The binder covers a patch of the RNA-binding protein YhbY, from the Terrabacteria group, made of a helix rich in charged side chains and a neighboring loop and strand that expose hydrophobic ones.

Target sequence: MLTGKQKGFLRSQANRLQPLFQVGKSGLTESVIKQFDEALEAKELIKVSILQNCDEDKTEIAAKLDGIEGIEVVQVIGNTIVLYKESKEKKRIELP

Starting minibinder, 63 residues: SPVMEQVDSLVDVAEVDLNREPATTVDELHAFYSSFGGSPEVLRVLRPRLVELVARHRAARAQ

Predicted complex (target, then binder):
């Protein structure tokens, strides 16, 4: 899917992002996944944070997201996860 | 500003939501983003933007 060069590029682009969403106590529900997919269609590259009160840890969340077709987990650092998905309607990011 | 950048991003996400589920209401969008966090200032500034978006989206689909 993504090459190491492409992931490195996306990580550098993500450094400037603020978390768009926070995942709270209920964890990674189907409605949360849907909203992440909508955000990825809109922005292609998003950062989300996992709050301390979340019942699922960030590793479990990242593994579930990585299992979704088209979604790439670019980075897991601290309490944040960086996600990428190529937009179907409006491509925004030129990958190397 | 960071507040307006986040509001702009959320409006972009809301437009994708509306394209996929056109019956979604302003209250549903606002309540959902409220449950995901975001500062009170972001949420307050966001609401009128969502009103405008939904109204525009409804009008375009009625054409």

Every structure here is modeled, and every verdict on binding is a prediction drawn from those models, not a measurement.

The binder's first helix lays L10 on target L20 and F21, and V13 and V16 along the target helix. Binder D12, D17, R20 and E21 form salt bridges, while F32, Y33 and F36 of the second helix gather around target F21 and Q35. Each mutant is built on the best design so far, called the template.

## Mutant 1: R20F and F32V

Compared with the template, the binder carrying R20F and F32V shows a predicted loss of affinity. Binder R20 normally pairs with target D37, and F32 rests on target S31 and Q35. The mutant cannot be placed reliably, so its new contacts are unknown.

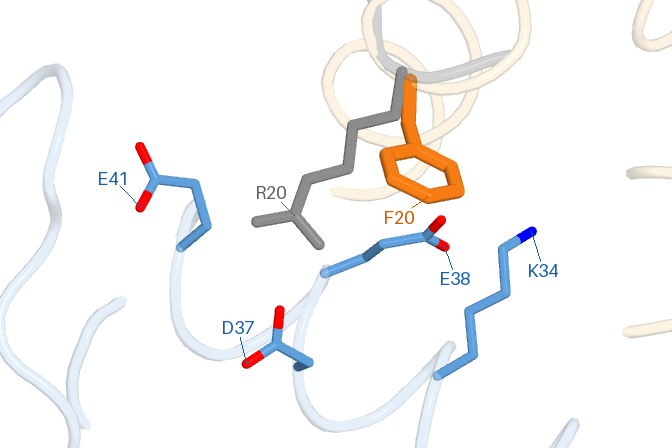
R20F laid onto the template's pose, with the old side chain gray, the new one orange and target K34, D37, E38 and E41 blue. Dashes in these pictures mark polar contacts in a single prediction; the description keeps to bonds found in a majority of the models.

## Mutant 2: R20N and F36T

Against the target, the R20N and F36T mutant is predicted to perform worse than the template. Asparagine lacks the charge that complements target D37, and threonine offers less hydrophobic surface to target F21 and V32. Either could matter, but there is no trustworthy pose to inspect.

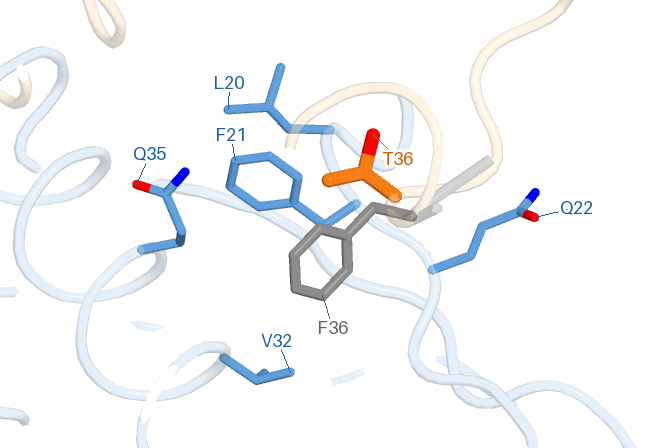
F36T laid onto the template's pose, near target F21, Q22, V32 and Q35.

## Mutant 3: D17R and G37V

With D17R and G37V, predicted affinity increases greatly. Binder D17 pairs with target K34 but sits beside the like charge of target E38. Arginine reverses this arrangement, bridging to E38 while lying near K34. In the binder's loop, V37 only grazes target L20, F21 and Q22, and elsewhere binder Q6 gains a hydrogen bond to the target L20 backbone. Pairing with E38 plausibly helps, though the mutations are not tested apart. Both enter the template.

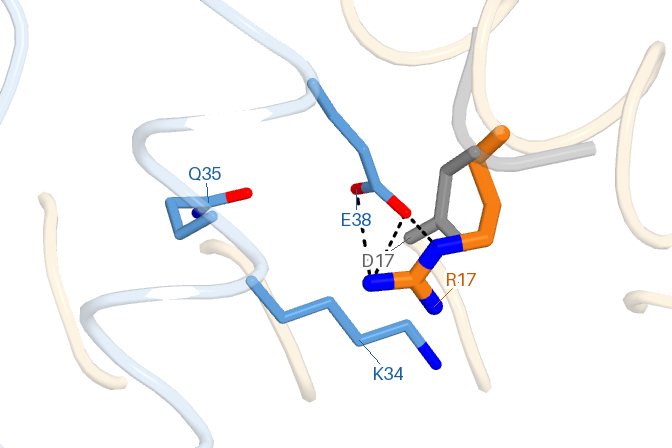
D17R beside target K34, Q35 and E38.

## Mutant 4: S9T and F32L

S9T and F32L register as probably neutral for predicted affinity. Threonine settles against target L20 and K43, which serine only brushes, while leucine nearly loses touch with target Q35. Binder Q6 also drops its hydrogen bond. Gains and losses may cancel, and the template stands.

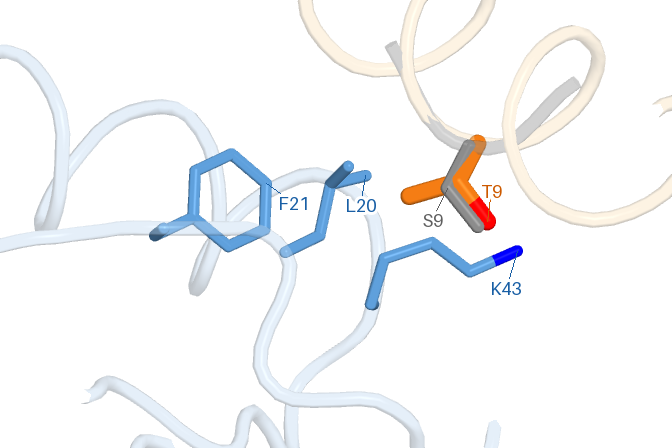
S9T near target L20, F21 and K43.

## Mutant 5: D12Y and R20A

According to the model, D12Y and R20A sharply decrease binding. They remove the charges that pair with target K43 and D37, and no dependable pose emerges. These two salt bridges may together hold the binder's first helix in register.

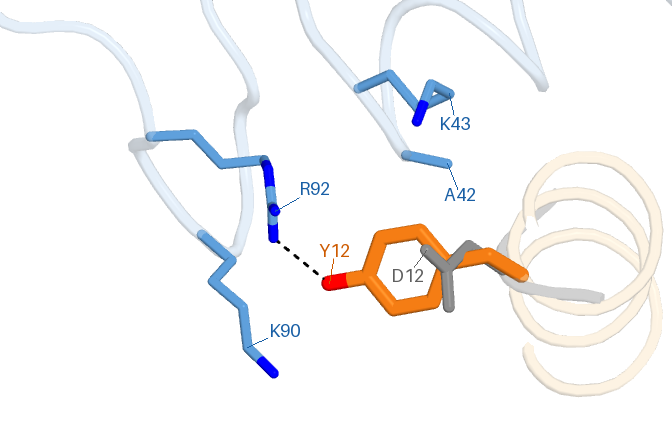
D12Y near target A42, K43, K90 and R92.

## Mutant 6: S9N and L10F

Relative to the template, the binder with S9N and L10F loses predicted affinity. Asparagine adds packing on target L20 and a hydrogen bond to target K43, and phenylalanine keeps leucine's partners, target L20 and F21. Binder Q6 shifts its hydrogen bond to the target P19 backbone. These contacts do not readily explain the loss.

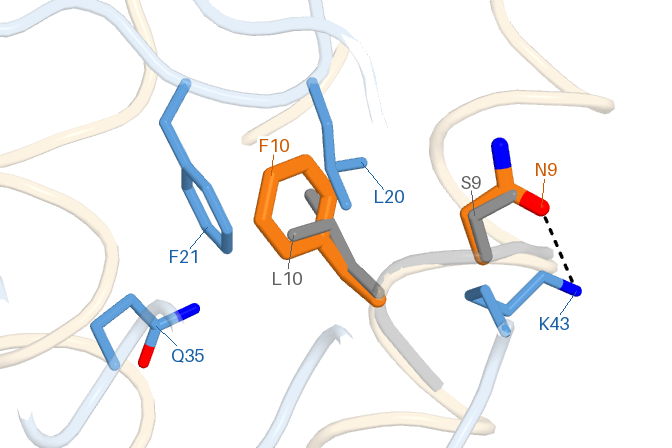
L10F and S9N with target L20, F21, Q35 and K43.

## Mutant 7: F36V

The F36V mutant is predicted to outperform the template. Valine gives up contact with target S31 and V32, but keeps the packing on target F21 and Q35 and the backbone hydrogen bond with target Q22. A compact hydrophobic group may fit more comfortably where the two backbones meet. As the only mutation, F36V earns the credit, and it is carried forward.

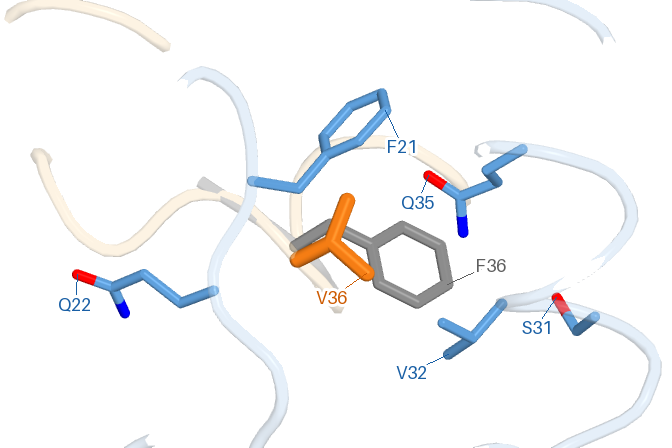
F36V among target F21, Q22, S31, V32 and Q35.

## Mutant 8: R17F and V37E

As a result of R17F and V37E, computed affinity falls steeply. Phenylalanine still lies against target K34 and E38 but cannot make arginine's salt bridge to E38. Glutamate makes only glancing contact, as valine does, yet brings a charge near hydrophobic target L20. The lost bridge is a likely cause, although both mutations may contribute.

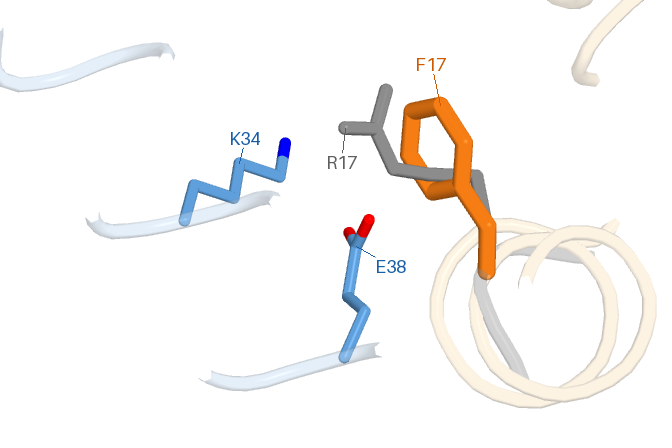
R17F beside target K34 and E38.

## Mutant 9: E21K and G38L

E21K and G38L are flagged for a large predicted loss of affinity. Lysine abolishes the salt bridge to target K34. Leucine reaches target F21, and the backbone hydrogen bond with target Q22 moves from binder V36 to V37. The cost could come from charge reversal, from reshaping a loop that loses its flexible glycine, or from both.

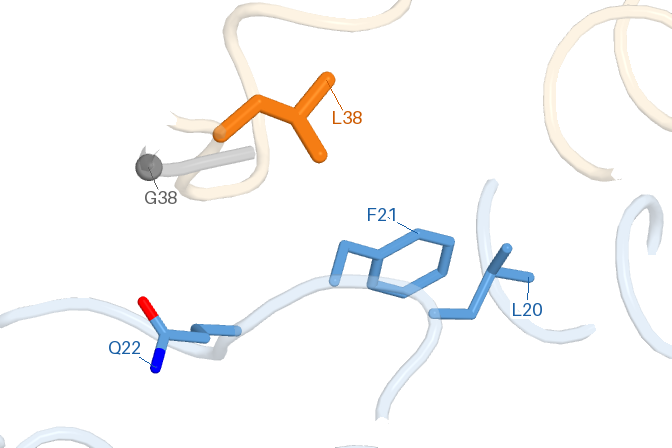
G38L near target L20, F21 and Q22.

## Mutant 10: Q6M and F32Y

In the model, Q6M and F32Y leave binding about the same. Methionine trades the hydrogen bond to target L20 for packing on target Q18 and L20, apparently an even exchange. Tyrosine keeps phenylalanine's contacts with target Q35 but leaves target S31. Neither mutation is kept.

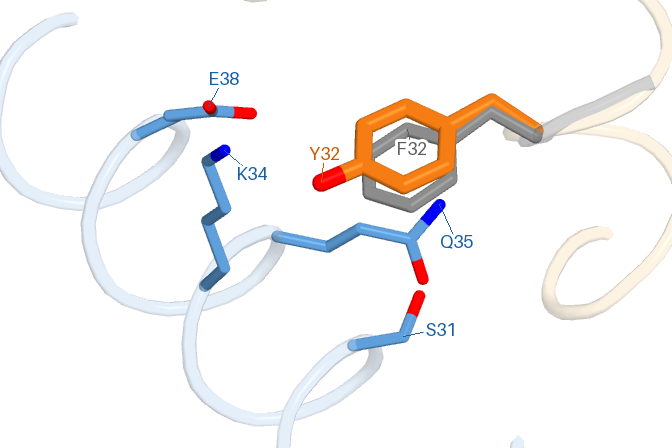
F32Y in the double mutant, near target S31, K34, Q35 and E38.

## Mutant 11: F32Y

Compared with the template, the binder carrying F32Y alone shows essentially unchanged predicted affinity. Tyrosine adds packing and a hydrogen bond to target E38. Such bonds often bring little net benefit, since both partners must give up bonds to water, and that may apply here.

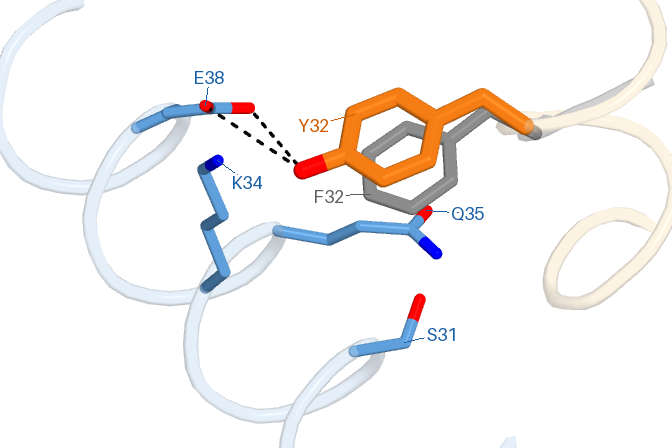
F32Y alone, near target S31, K34, Q35 and E38.

## Mutant 12: L10T and R20H

The L10T and R20H mutant is expected to bind less well than the template. Threonine retains target F21 but no longer reaches target L20, and histidine finds no lasting partner in place of target D37. A hydrophobic contact and a salt bridge vanish together, so their costs cannot be separated.

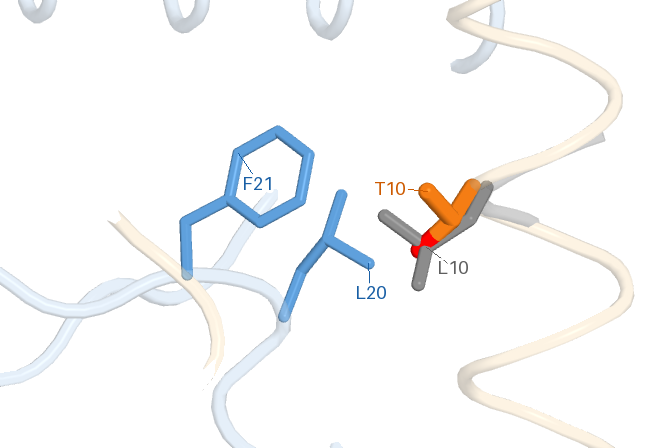
L10T beside target L20 and F21.

## Mutant 13: L10K and F32R

With L10K and F32R, predicted affinity decreases. Lysine still touches target F21 but exchanges packing on target L20 for a hydrogen bond to its backbone. Arginine abandons target S31 and Q35 and sits near the positive charge of target K34. Repulsion and poorer hydrophobic coverage are both plausible penalties.

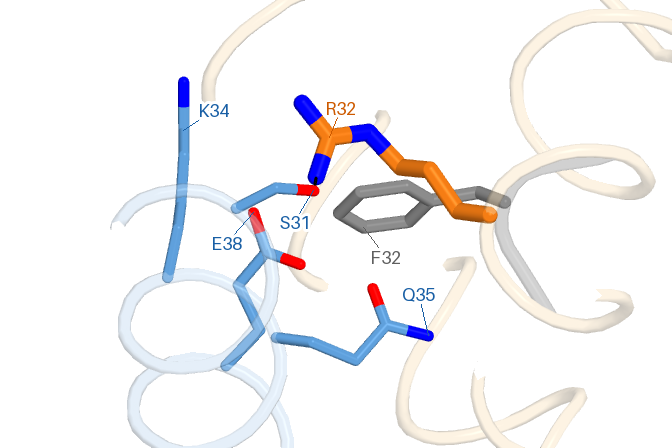
F32R near target S31, K34, Q35 and E38.

## Mutant 14: F32A and S35R

F32A and S35R register as a predicted gain in affinity. Alanine sheds the ring's packing but keeps the backbone hydrogen bond to target Q35. Serine only skims that glutamine, and arginine just as lightly skims target Q22 and S31. The contacts leave the gain unexplained, and both mutations join the template.

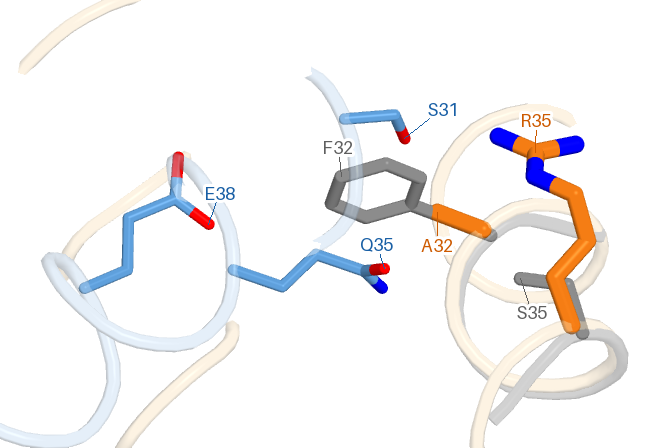
F32A and S35R with target S31, Q35 and E38.

## Mutant 15: A32I

According to the model, A32I leaves binding largely unaffected. Isoleucine leans on target Q35 in place of alanine's backbone hydrogen bond. Extra bulk here seems to buy little, and alanine stays.

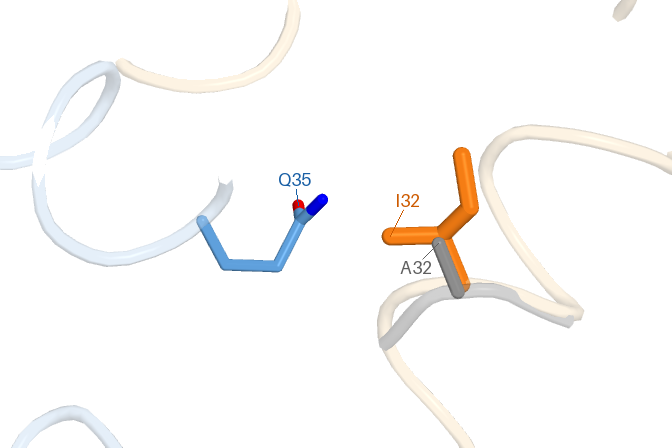
A32I beside target Q35.

## Mutant 16: V13Y and R20Y

Relative to the template, the binder with V13Y and R20Y shows a large loss of predicted affinity. Binder V13 sits on target E38 and A39, whereas Y13 leaves E38 and spreads across target L20, F21, A39, A42 and K43. Binder Y20 forfeits the bridge to target D37. That loss, perhaps with crowding by Y13, seems to outweigh the broader contact.

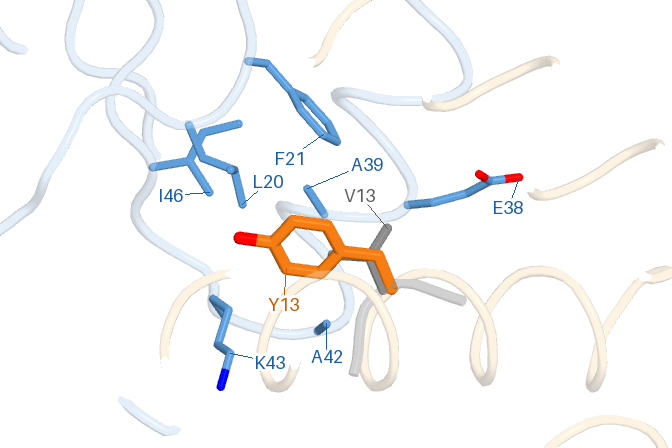
V13Y among target L20, F21, E38, A39, A42 and K43.

## Mutant 17: E21N

The E21N mutant is predicted to perform on par with the template, and is not kept. Asparagine loses both the attraction to target K34 and the repulsion from target E38, which may balance. This suggests that losing the bridge is not, by itself, the explanation for mutant 9.

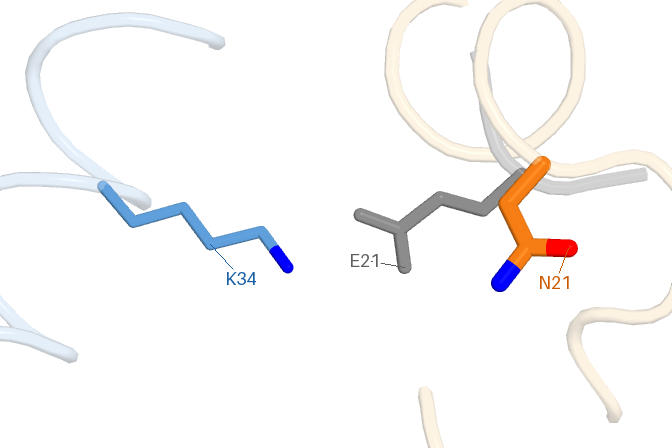
E21N near target K34.

## Mutant 18: V16Y and G38T

As a result of V16Y and G38T, computed affinity drops. Tyrosine keeps valine's contacts with target E41 and A42 but loses target E38, and binder R20 parts from target D37. Threonine gains a backbone hydrogen bond to target Q22 and touches target L51, apparently without making up for the disturbance along the first helix.

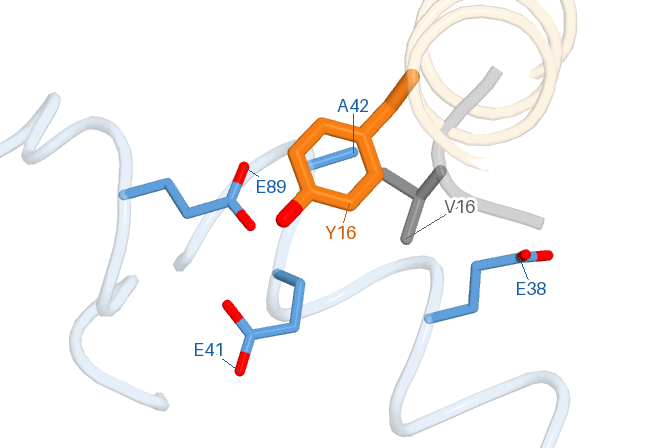
V16Y near target E38, E41, A42 and E89.

## What the target wants

The best design carries D17R, F32A, S35R, F36V and G37V. Its interface is modeled with confidence, and it is predicted to bind far better than the start.

Final sequence: SPVMEQVDSLVDVAEVRLNREPATTVDELHAAYSRVVGSPEVLRVLRPRLVELVARHRAARAQ

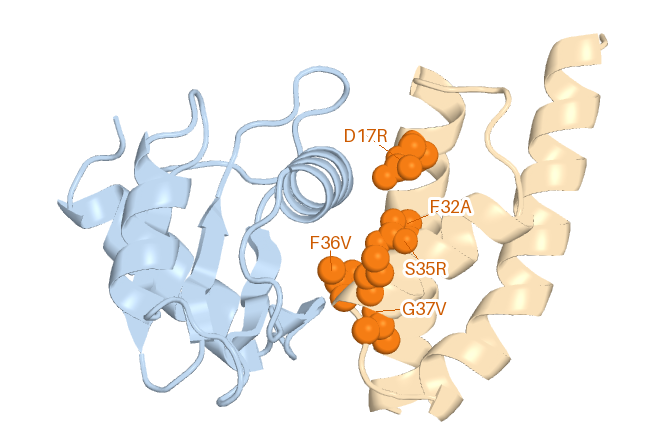
The final complex, with the target pale blue, the binder pale orange and side chains that differ from the start as orange spheres.

The predictions favor a first helix whose charges complement the target helix: binder D12 against target K43, R17 against target E38, and R20 against target D37. Every mutant replacing R20 fares worse, though each carries a second mutation. Between the charges, the favored side chains are aliphatic, with binder L10 on target L20 and F21, and small V13 and V16 against the target helix.

On the binder's second helix, Y33 covers target F21, and valine is preferred to phenylalanine at position 36, beside the backbone pairing with target Q22. Binder position 32 accepts several uncharged side chains, and position 21 can do without its charge.

On the evidence of paired mutations, the predictions argue against removing the first helix's salt bridges, placing aromatic rings at binder positions 10, 13 or 16, adding positive charge at 21 or 32 near target K34, and replacing the binder's loop glycine, G38.